# Design review: a minibinder for Priestia megaterium Cas2

The target was the CRISPR-associated protein Cas2 from Priestia megaterium.

Target sequence: MGVYVVSYDLMNNETPKDYRRVIGAIKELGDAKEFQRSVWLLKTTKSTTEIRDYLKTYIDSDDSLFVGNVVSYASSNLPKDISDTMFSDWSKPVS

Starting binder: SEAELEKLTLEETMQRVFAFLDDAEDNPDDVDTLENAIRKLQQAINVFKRKVAQAKGSERTLAEMYLGNVKATLKFVQDMLAAAKAKAAKKKHQ

In silico complex, binder last:
Amino acid sequence: MGVYVVSYDLMNNETPKDYRRVIGAIKELGDAKEFQRSVWLLKTTKSTTEIRDYLKTYIDSDDSLFVGNVVSYASSNLPKDISDTMFSDWSKPVS
Amino acid sequence: SEAELEKLTLEETMQRVFAFLDDAEDNPDDVDTLENAIRKLQQAINVFKRKVAQAKGSERTLAEMYLGNVKATLKFVQDMLAAAKAKAAKKKHQ
Repeated sequence: MGVYVVSYDLMNNETPKDYRRVIGAIKELGDAKEFQRSVWLLKTTKSTTEIRDYLKTYIDSDDSLFVGNVVSYASSNLPKDISDTMFSDWSKPVS
Repeated sequence: SEAELEKLTLEETMQRVFAFLDDAEDNPDDVDTLENAIRKLQQAINVFKRKVAQAKGSERTLAEMYLGNVKATLKFVQDMLAAAKAKAAKKKHQ
């Protein structure tokens, strides 16, 4: 089970429906918490490419999407519940 | 129809699912529209089940993830239908 950073930039003309679709899709993949605007931590058994391929269908072709597997992190002023929930039993990716 | 959906790619089928959901969300009190969306979503579920059975590797994984999403979408629209029916019944008794 890995922890991923998922970030999207929905271009102009997005609606509440557009945000709901991609947010709903992220939450379907596992334990997800938004810790910055449009930046999520996602704990899931899916691979980096599986996450990307799934989520890109929920955004438009001119939107951007980033998915990164977390191997190390450092933060300032990150909410405590993020570290207590997402990284409490986190295992660094190896191989 | 299922025959039309069967000819589409996984991604094209999901675009059709989004359109079915849009019809429901744009007409949340219209029972006939909601029932039509539910029928179309059930057809999409049947198509995705067959695509999952036929697919291999990463394509199968993706199809399974889409199938899960469409099932959740169906439940969401079914809840909308129940609310629309309850709202209509309440208006008759006021």

All structures and binding outcomes here were predicted from models of the complex, and none was measured.

## 1. Candidate M65L

With M65L, the complex was predicted to form more readily, and this candidate became the baseline. M65, in binder helix 4, had rested against target K46 and Y54. Leucine kept both contacts, reached target L29 and added a backbone hydrogen bond with Y54. Nearby, binder S58 formed a hydrogen bond to target E50, and binder T61 met target K46. The compact, branched side chain probably fitted this largely nonpolar patch better than flexible methionine.

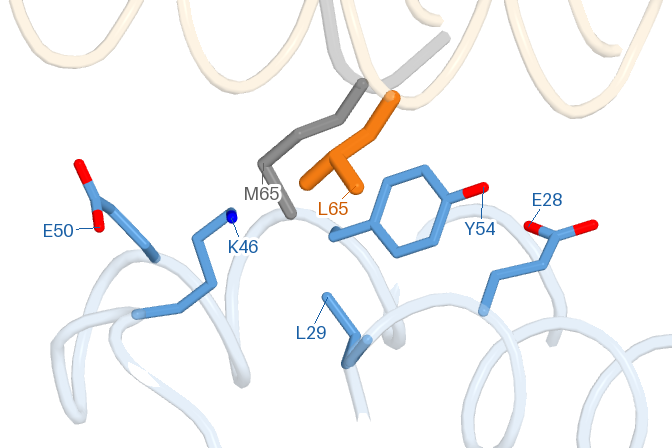
M65L beside target E28, L29, K46, E50 and Y54, with the old side chain gray, the new one orange and target residues blue. Each close-up shows one of several predicted models, with close polar atoms joined by dashes; the text counts only contacts that most of the models share.

## 2. Candidate T61D

Following T61D, the binder was predicted to bind more weakly. T61, in helix 4, had lain against target K46 and E50. Aspartate lost that packing and put a negative charge near E50, so repulsion was a likely cause. Binder S58 also let go of E50, and binder L62 of target D53.

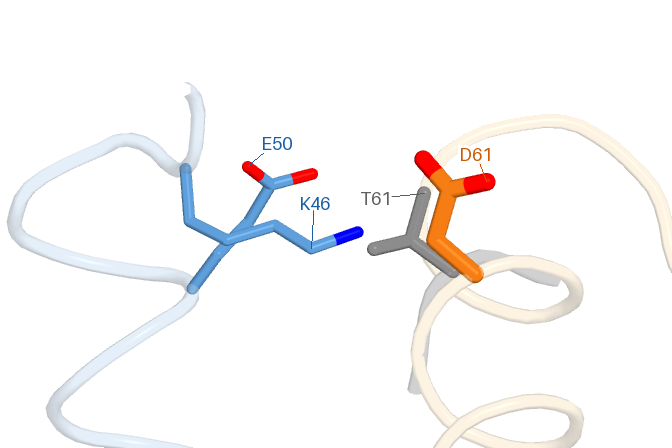
T61D with target K46 and E50.

## 3. Candidate E25D

Set against E25D, the baseline remained the better predicted binder. Both acids at this helix 2 position touched target K17 and formed a salt bridge with target R20. Binder F76 gained contact with R20, while binder S58 lost target E50. The shorter side chain may have made the bridge less comfortably, but the contacts did not settle the cause.

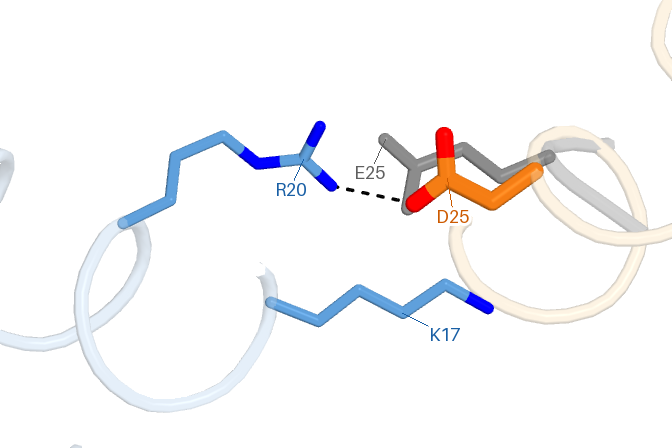
E25D with target K17 and R20.

## 4. Candidate E11K

The E11K substitution sharply reduced predicted affinity. Either side chain at this helix 2 position only grazed target T57. Elsewhere, binder Q15 lost its hydrogen bond to the T57 backbone, and binder S58 lost target E50. The charge reversal may have acted indirectly, since the local contacts did not explain so large a drop.

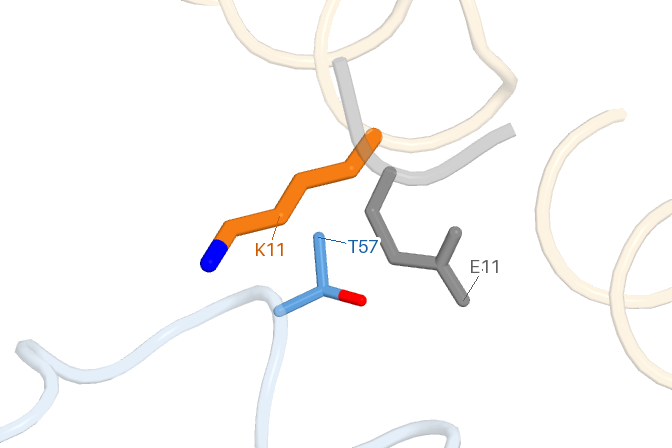
E11K with target T57.

## 5. Candidate D26W

Once D26W was introduced, the design became a weaker binder in the model. D26, in helix 2, had formed a salt bridge with target K17. Tryptophan found no lasting partner, and binder E25 also lost its contact with K17. The edit apparently gave up a useful charge pair for bulk that had nowhere to settle.

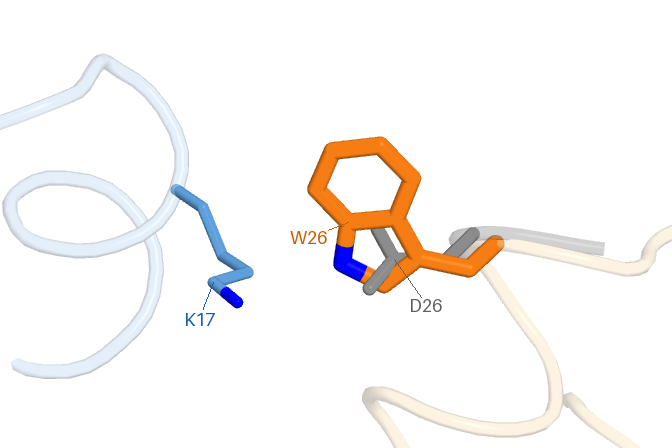
D26W with target K17.

## 6. Candidate M14P

What M14P did was cut predicted binding severely. M14 had sat against target T57 and Y58, but the proline candidate could not be placed reliably on the target. Proline lacks the amide hydrogen that a helix uses for hydrogen bonding, so it probably distorted helix 2 as well as removing a long nonpolar side chain.

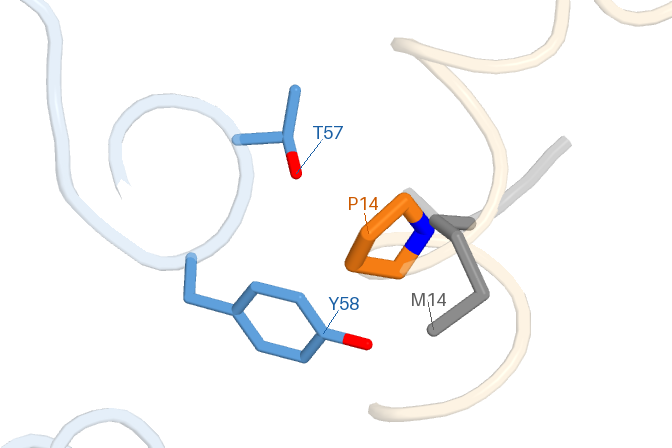
M14P with target T57 and Y58.

## 7. Candidate L21F

With L21F, the complex was expected to form about as readily, and the baseline was kept. L21, in helix 2, had made no persistent contact with the target, and phenylalanine merely brushed target R20. The ring seemed to have room but little to gain.

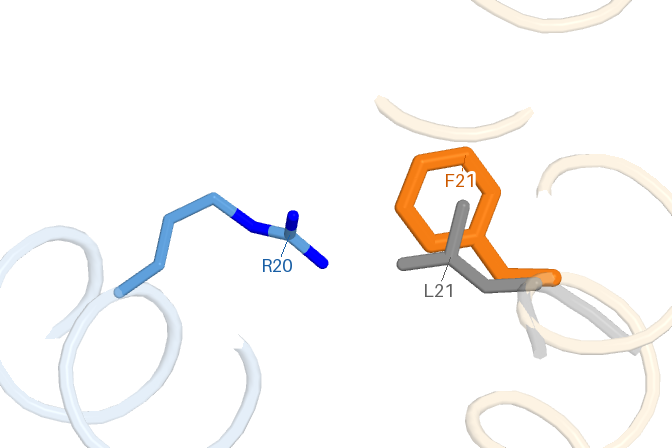
L21F with target R20.

## 8. Candidate L65F

Following L65F, the binder was predicted to bind far more weakly. L65 had nestled among target L29, K46 and Y54, whereas the phenylalanine candidate had no dependable binding arrangement. A rigid ring was probably too large for a site that had accepted methionine and leucine.

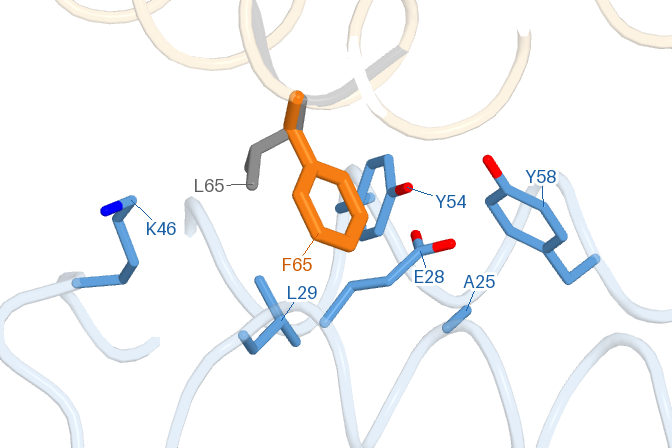
L65F laid onto the baseline's pose, with target A25, E28, L29, K46, Y54 and Y58.

## 9. Candidate N69D

Against N69D, the baseline was by far the better predicted binder. N69, in helix 4, had touched and hydrogen-bonded to target E28 and Y58. With aspartate, the binder's placement became uncertain. The two side chains are nearly the same size, so the likely trouble was replacing a hydrogen-bond donor with a negative charge beside E28.

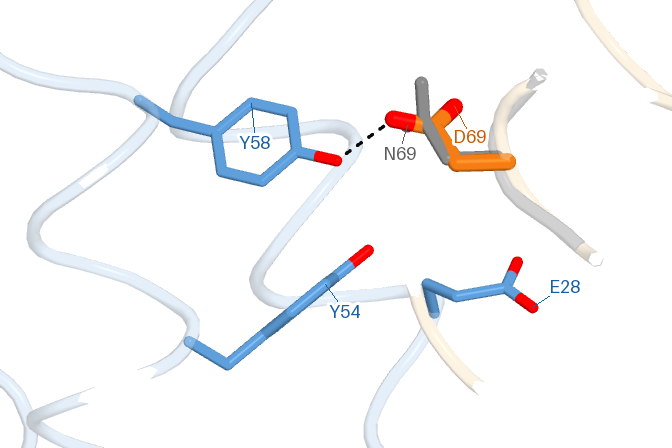
N69D with target E28, Y54 and Y58.

## 10. Candidate Y66W

The Y66W substitution greatly reduced computed affinity. Y66, in helix 4, had contacted target Y54, T57 and Y58 and hydrogen-bonded to T57. Tryptophan kept the hydrogen bond and the contacts with Y54 and T57, but lost Y58. Binder Q15 and F18 also lost their hold on T57, and binder S58 its packing against target E50. The larger ring may have pushed its neighbors out of position.

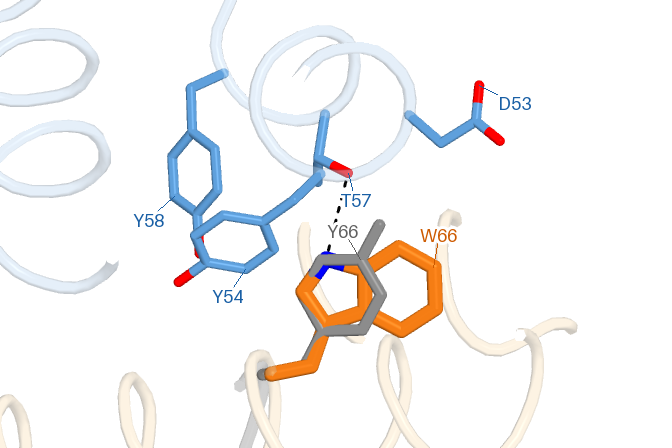
Y66W with target D53, Y54, T57 and Y58.

## 11. Candidate L62Q

Once L62Q was introduced, the design became a weaker predicted binder. Like leucine, glutamine at this helix 4 position lay against target D53 and Y54, and it added a hydrogen bond to the backbone of target E50. However, binder S58 and T61 both lost E50. The new bond apparently did not make up for those losses and for a polar group beside the Y54 ring.

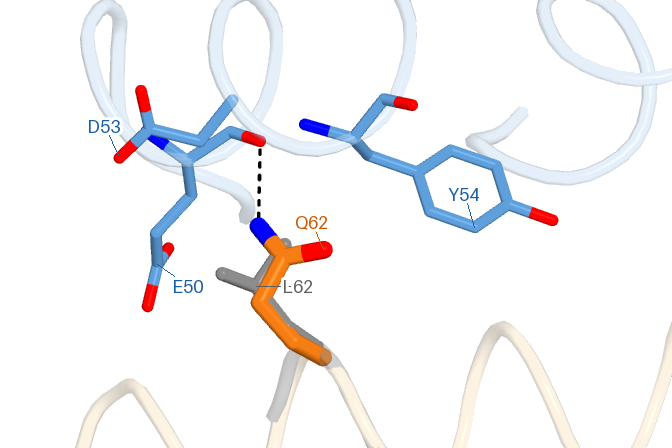
L62Q with target E50, D53 and Y54.

## 12. Candidate F18W

What F18W did was lower modelled binding steeply. F18, in helix 2, had fitted against target R21, T57 and Y58, with a backbone hydrogen bond involving R21. The tryptophan candidate yielded no trustworthy complex, suggesting that this site had little room for a larger ring.

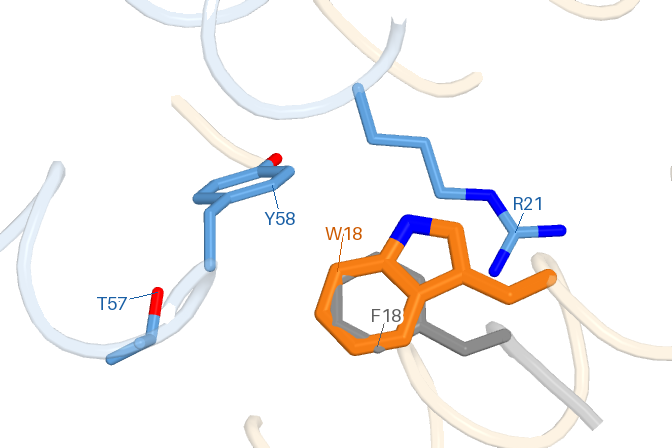
F18W with target R21, T57 and Y58.

## 13. Candidate N69Y

With N69Y, the complex was predicted to form far less readily. Asparagine had hydrogen-bonded to target E28 and Y58, while tyrosine left the binding arrangement unresolved. Crowding was the likely cause. Together with N69D, this suggested that the position needed a side chain both small and uncharged.

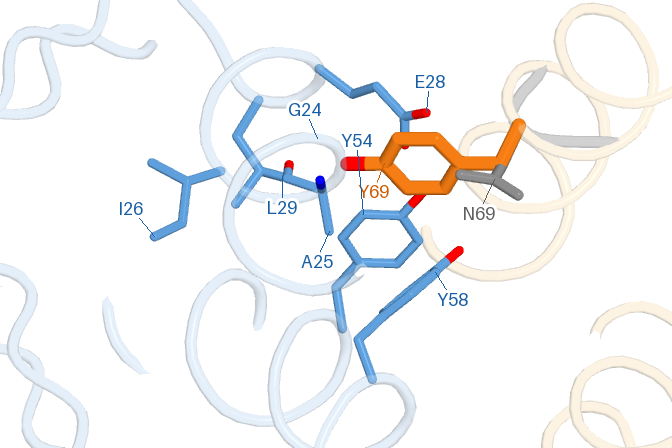
N69Y laid onto the baseline's pose, with target G24, A25, I26, E28, L29, Y54 and Y58.

## 14. Candidate T73E

Following T73E, the binder was predicted to bind far more strongly, and the candidate became the baseline, carrying M65L/T73E. T73, in helix 4, had no regular partner on the target, whereas glutamate formed a salt bridge with target R20. Binder F76 also met R20, while binder L21 touched target R21 and binder E25 gained a salt bridge to it. The longer, acidic side chain probably helped secure both helices against this basic patch.

The gain came although binder F18 lost contact with target R21, and binder Q15 and S58 lost their hydrogen bonds to target T57 and E50. Those bonds therefore seemed dispensable, and their loss alone was a doubtful explanation for earlier declines.

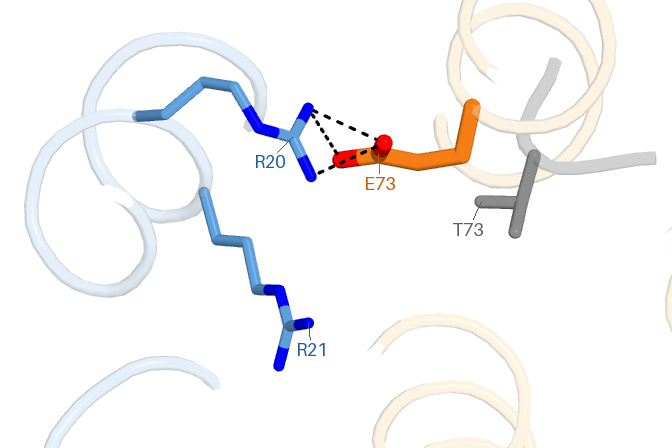
T73E with target R20 and R21.

## 15. Candidate L65I

Compared with L65I, the baseline stayed the better predicted binder. Leucine had contacted target E28, L29, K46 and Y54. Isoleucine kept all but E28, which binder N69 touched instead. Because the two isomers differ in where they branch, the result suggested that shape mattered here as well as size.

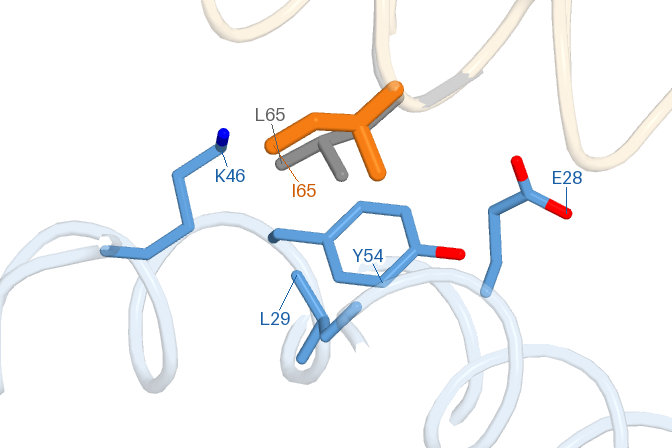
L65I with target E28, L29, K46 and Y54.

## 16. Candidate M14F

The M14F substitution markedly reduced predicted affinity, a large drop from the baseline. Phenylalanine retained methionine's contacts with target T57 and Y58. Binder F18 regained target R21 and binder N69 regained target E28, but binder Y66 lost Y58. The stiff ring may have crowded Y66, although the contacts did not fully account for the drop.

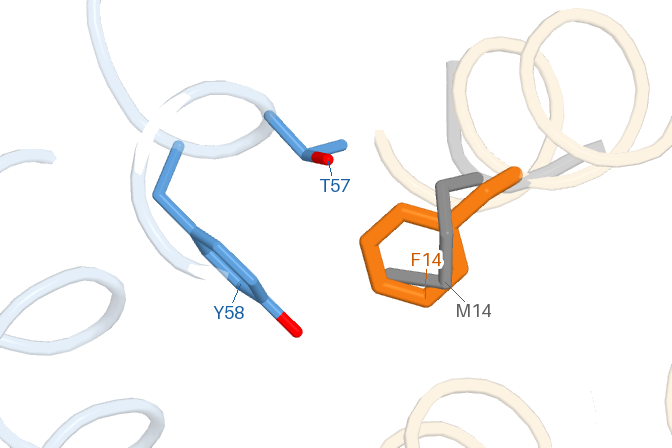
M14F with target T57 and Y58.

## 17. Candidate N69D

Once N69D was introduced into the baseline carrying E73, the design became a far weaker predicted binder. N69 had touched and hydrogen-bonded to target Y58. Aspartate hydrogen-bonded to target Y54 and Y58 but sat near the like charge of target E28, and binder T61 lost target E50. This supported the repulsion inferred for candidate 9.

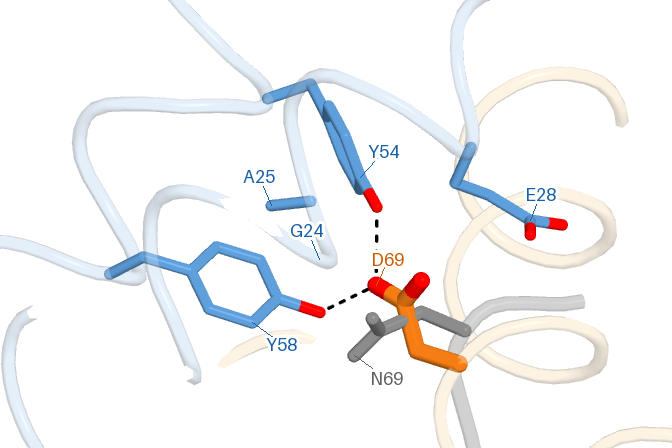
N69D with target G24, A25, E28, Y54 and Y58.

## 18. Candidate L62I

What L62I did was leave predicted binding about as it was, so the baseline was kept. Isoleucine held on to target Y54 but lost target D53, while binder F18 regained target R21 and binder S58 regained target E50. Alongside L62Q, this suggested that nonpolar character mattered more than exact branching here.

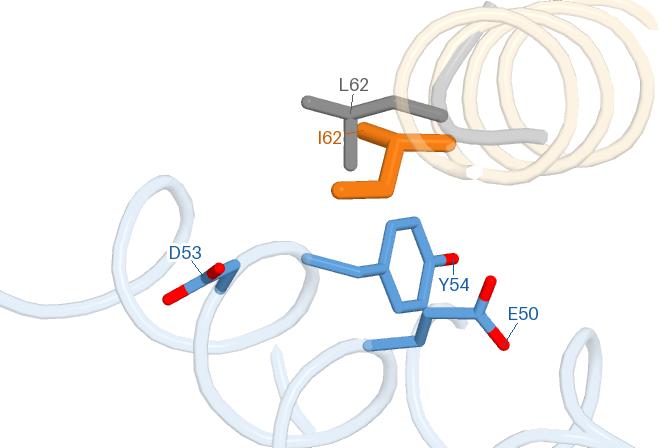
L62I with target E50, D53 and Y54.

## The resulting design

The best design was candidate 14, carrying M65L/T73E. It was predicted to bind far better than the starting binder, and its interface was modelled with confidence.

Final binder: SEAELEKLTLEETMQRVFAFLDDAEDNPDDVDTLENAIRKLQQAINVFKRKVAQAKGSERTLAELYLGNVKAELKFVQDMLAAAKAKAAKKKHQ

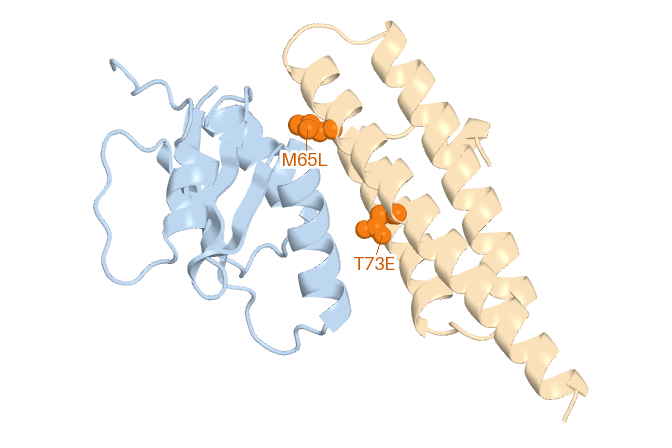
The whole final complex, with the target pale blue, the binder pale orange and the side chains that differ from the start as orange spheres.

## What this target wants from a binder

The predictions favored a closely fitted core from helices 2 and 4 over target Y54, T57 and Y58. In the binder, that meant M14, F18 and Y66, leucine or isoleucine at 62, and leucine at 65 reaching toward target L29. Larger rings at 14, 18, 65 or 66, and proline at 14, carried heavy predicted penalties. Isoleucine at 65 and glutamine at 62 carried smaller ones.

Opposite target K17, R20 and R21, the predictions favored acidic binder residues: D22, E25, D26 and E73, with glutamate preferred to aspartate at 25. D22 was never varied, so its role was inferred from its salt bridges alone. Binder L21 and F76 added nonpolar contact with the arginines, and position 21 also tolerated phenylalanine when tested before T73E.

Near target E28 and E50, the predictions favored the small, neutral, polar binder residues N69 and T61. They argued against aspartate at either position, against tyrosine at 69 and, for less clear reasons, against lysine in place of binder E11.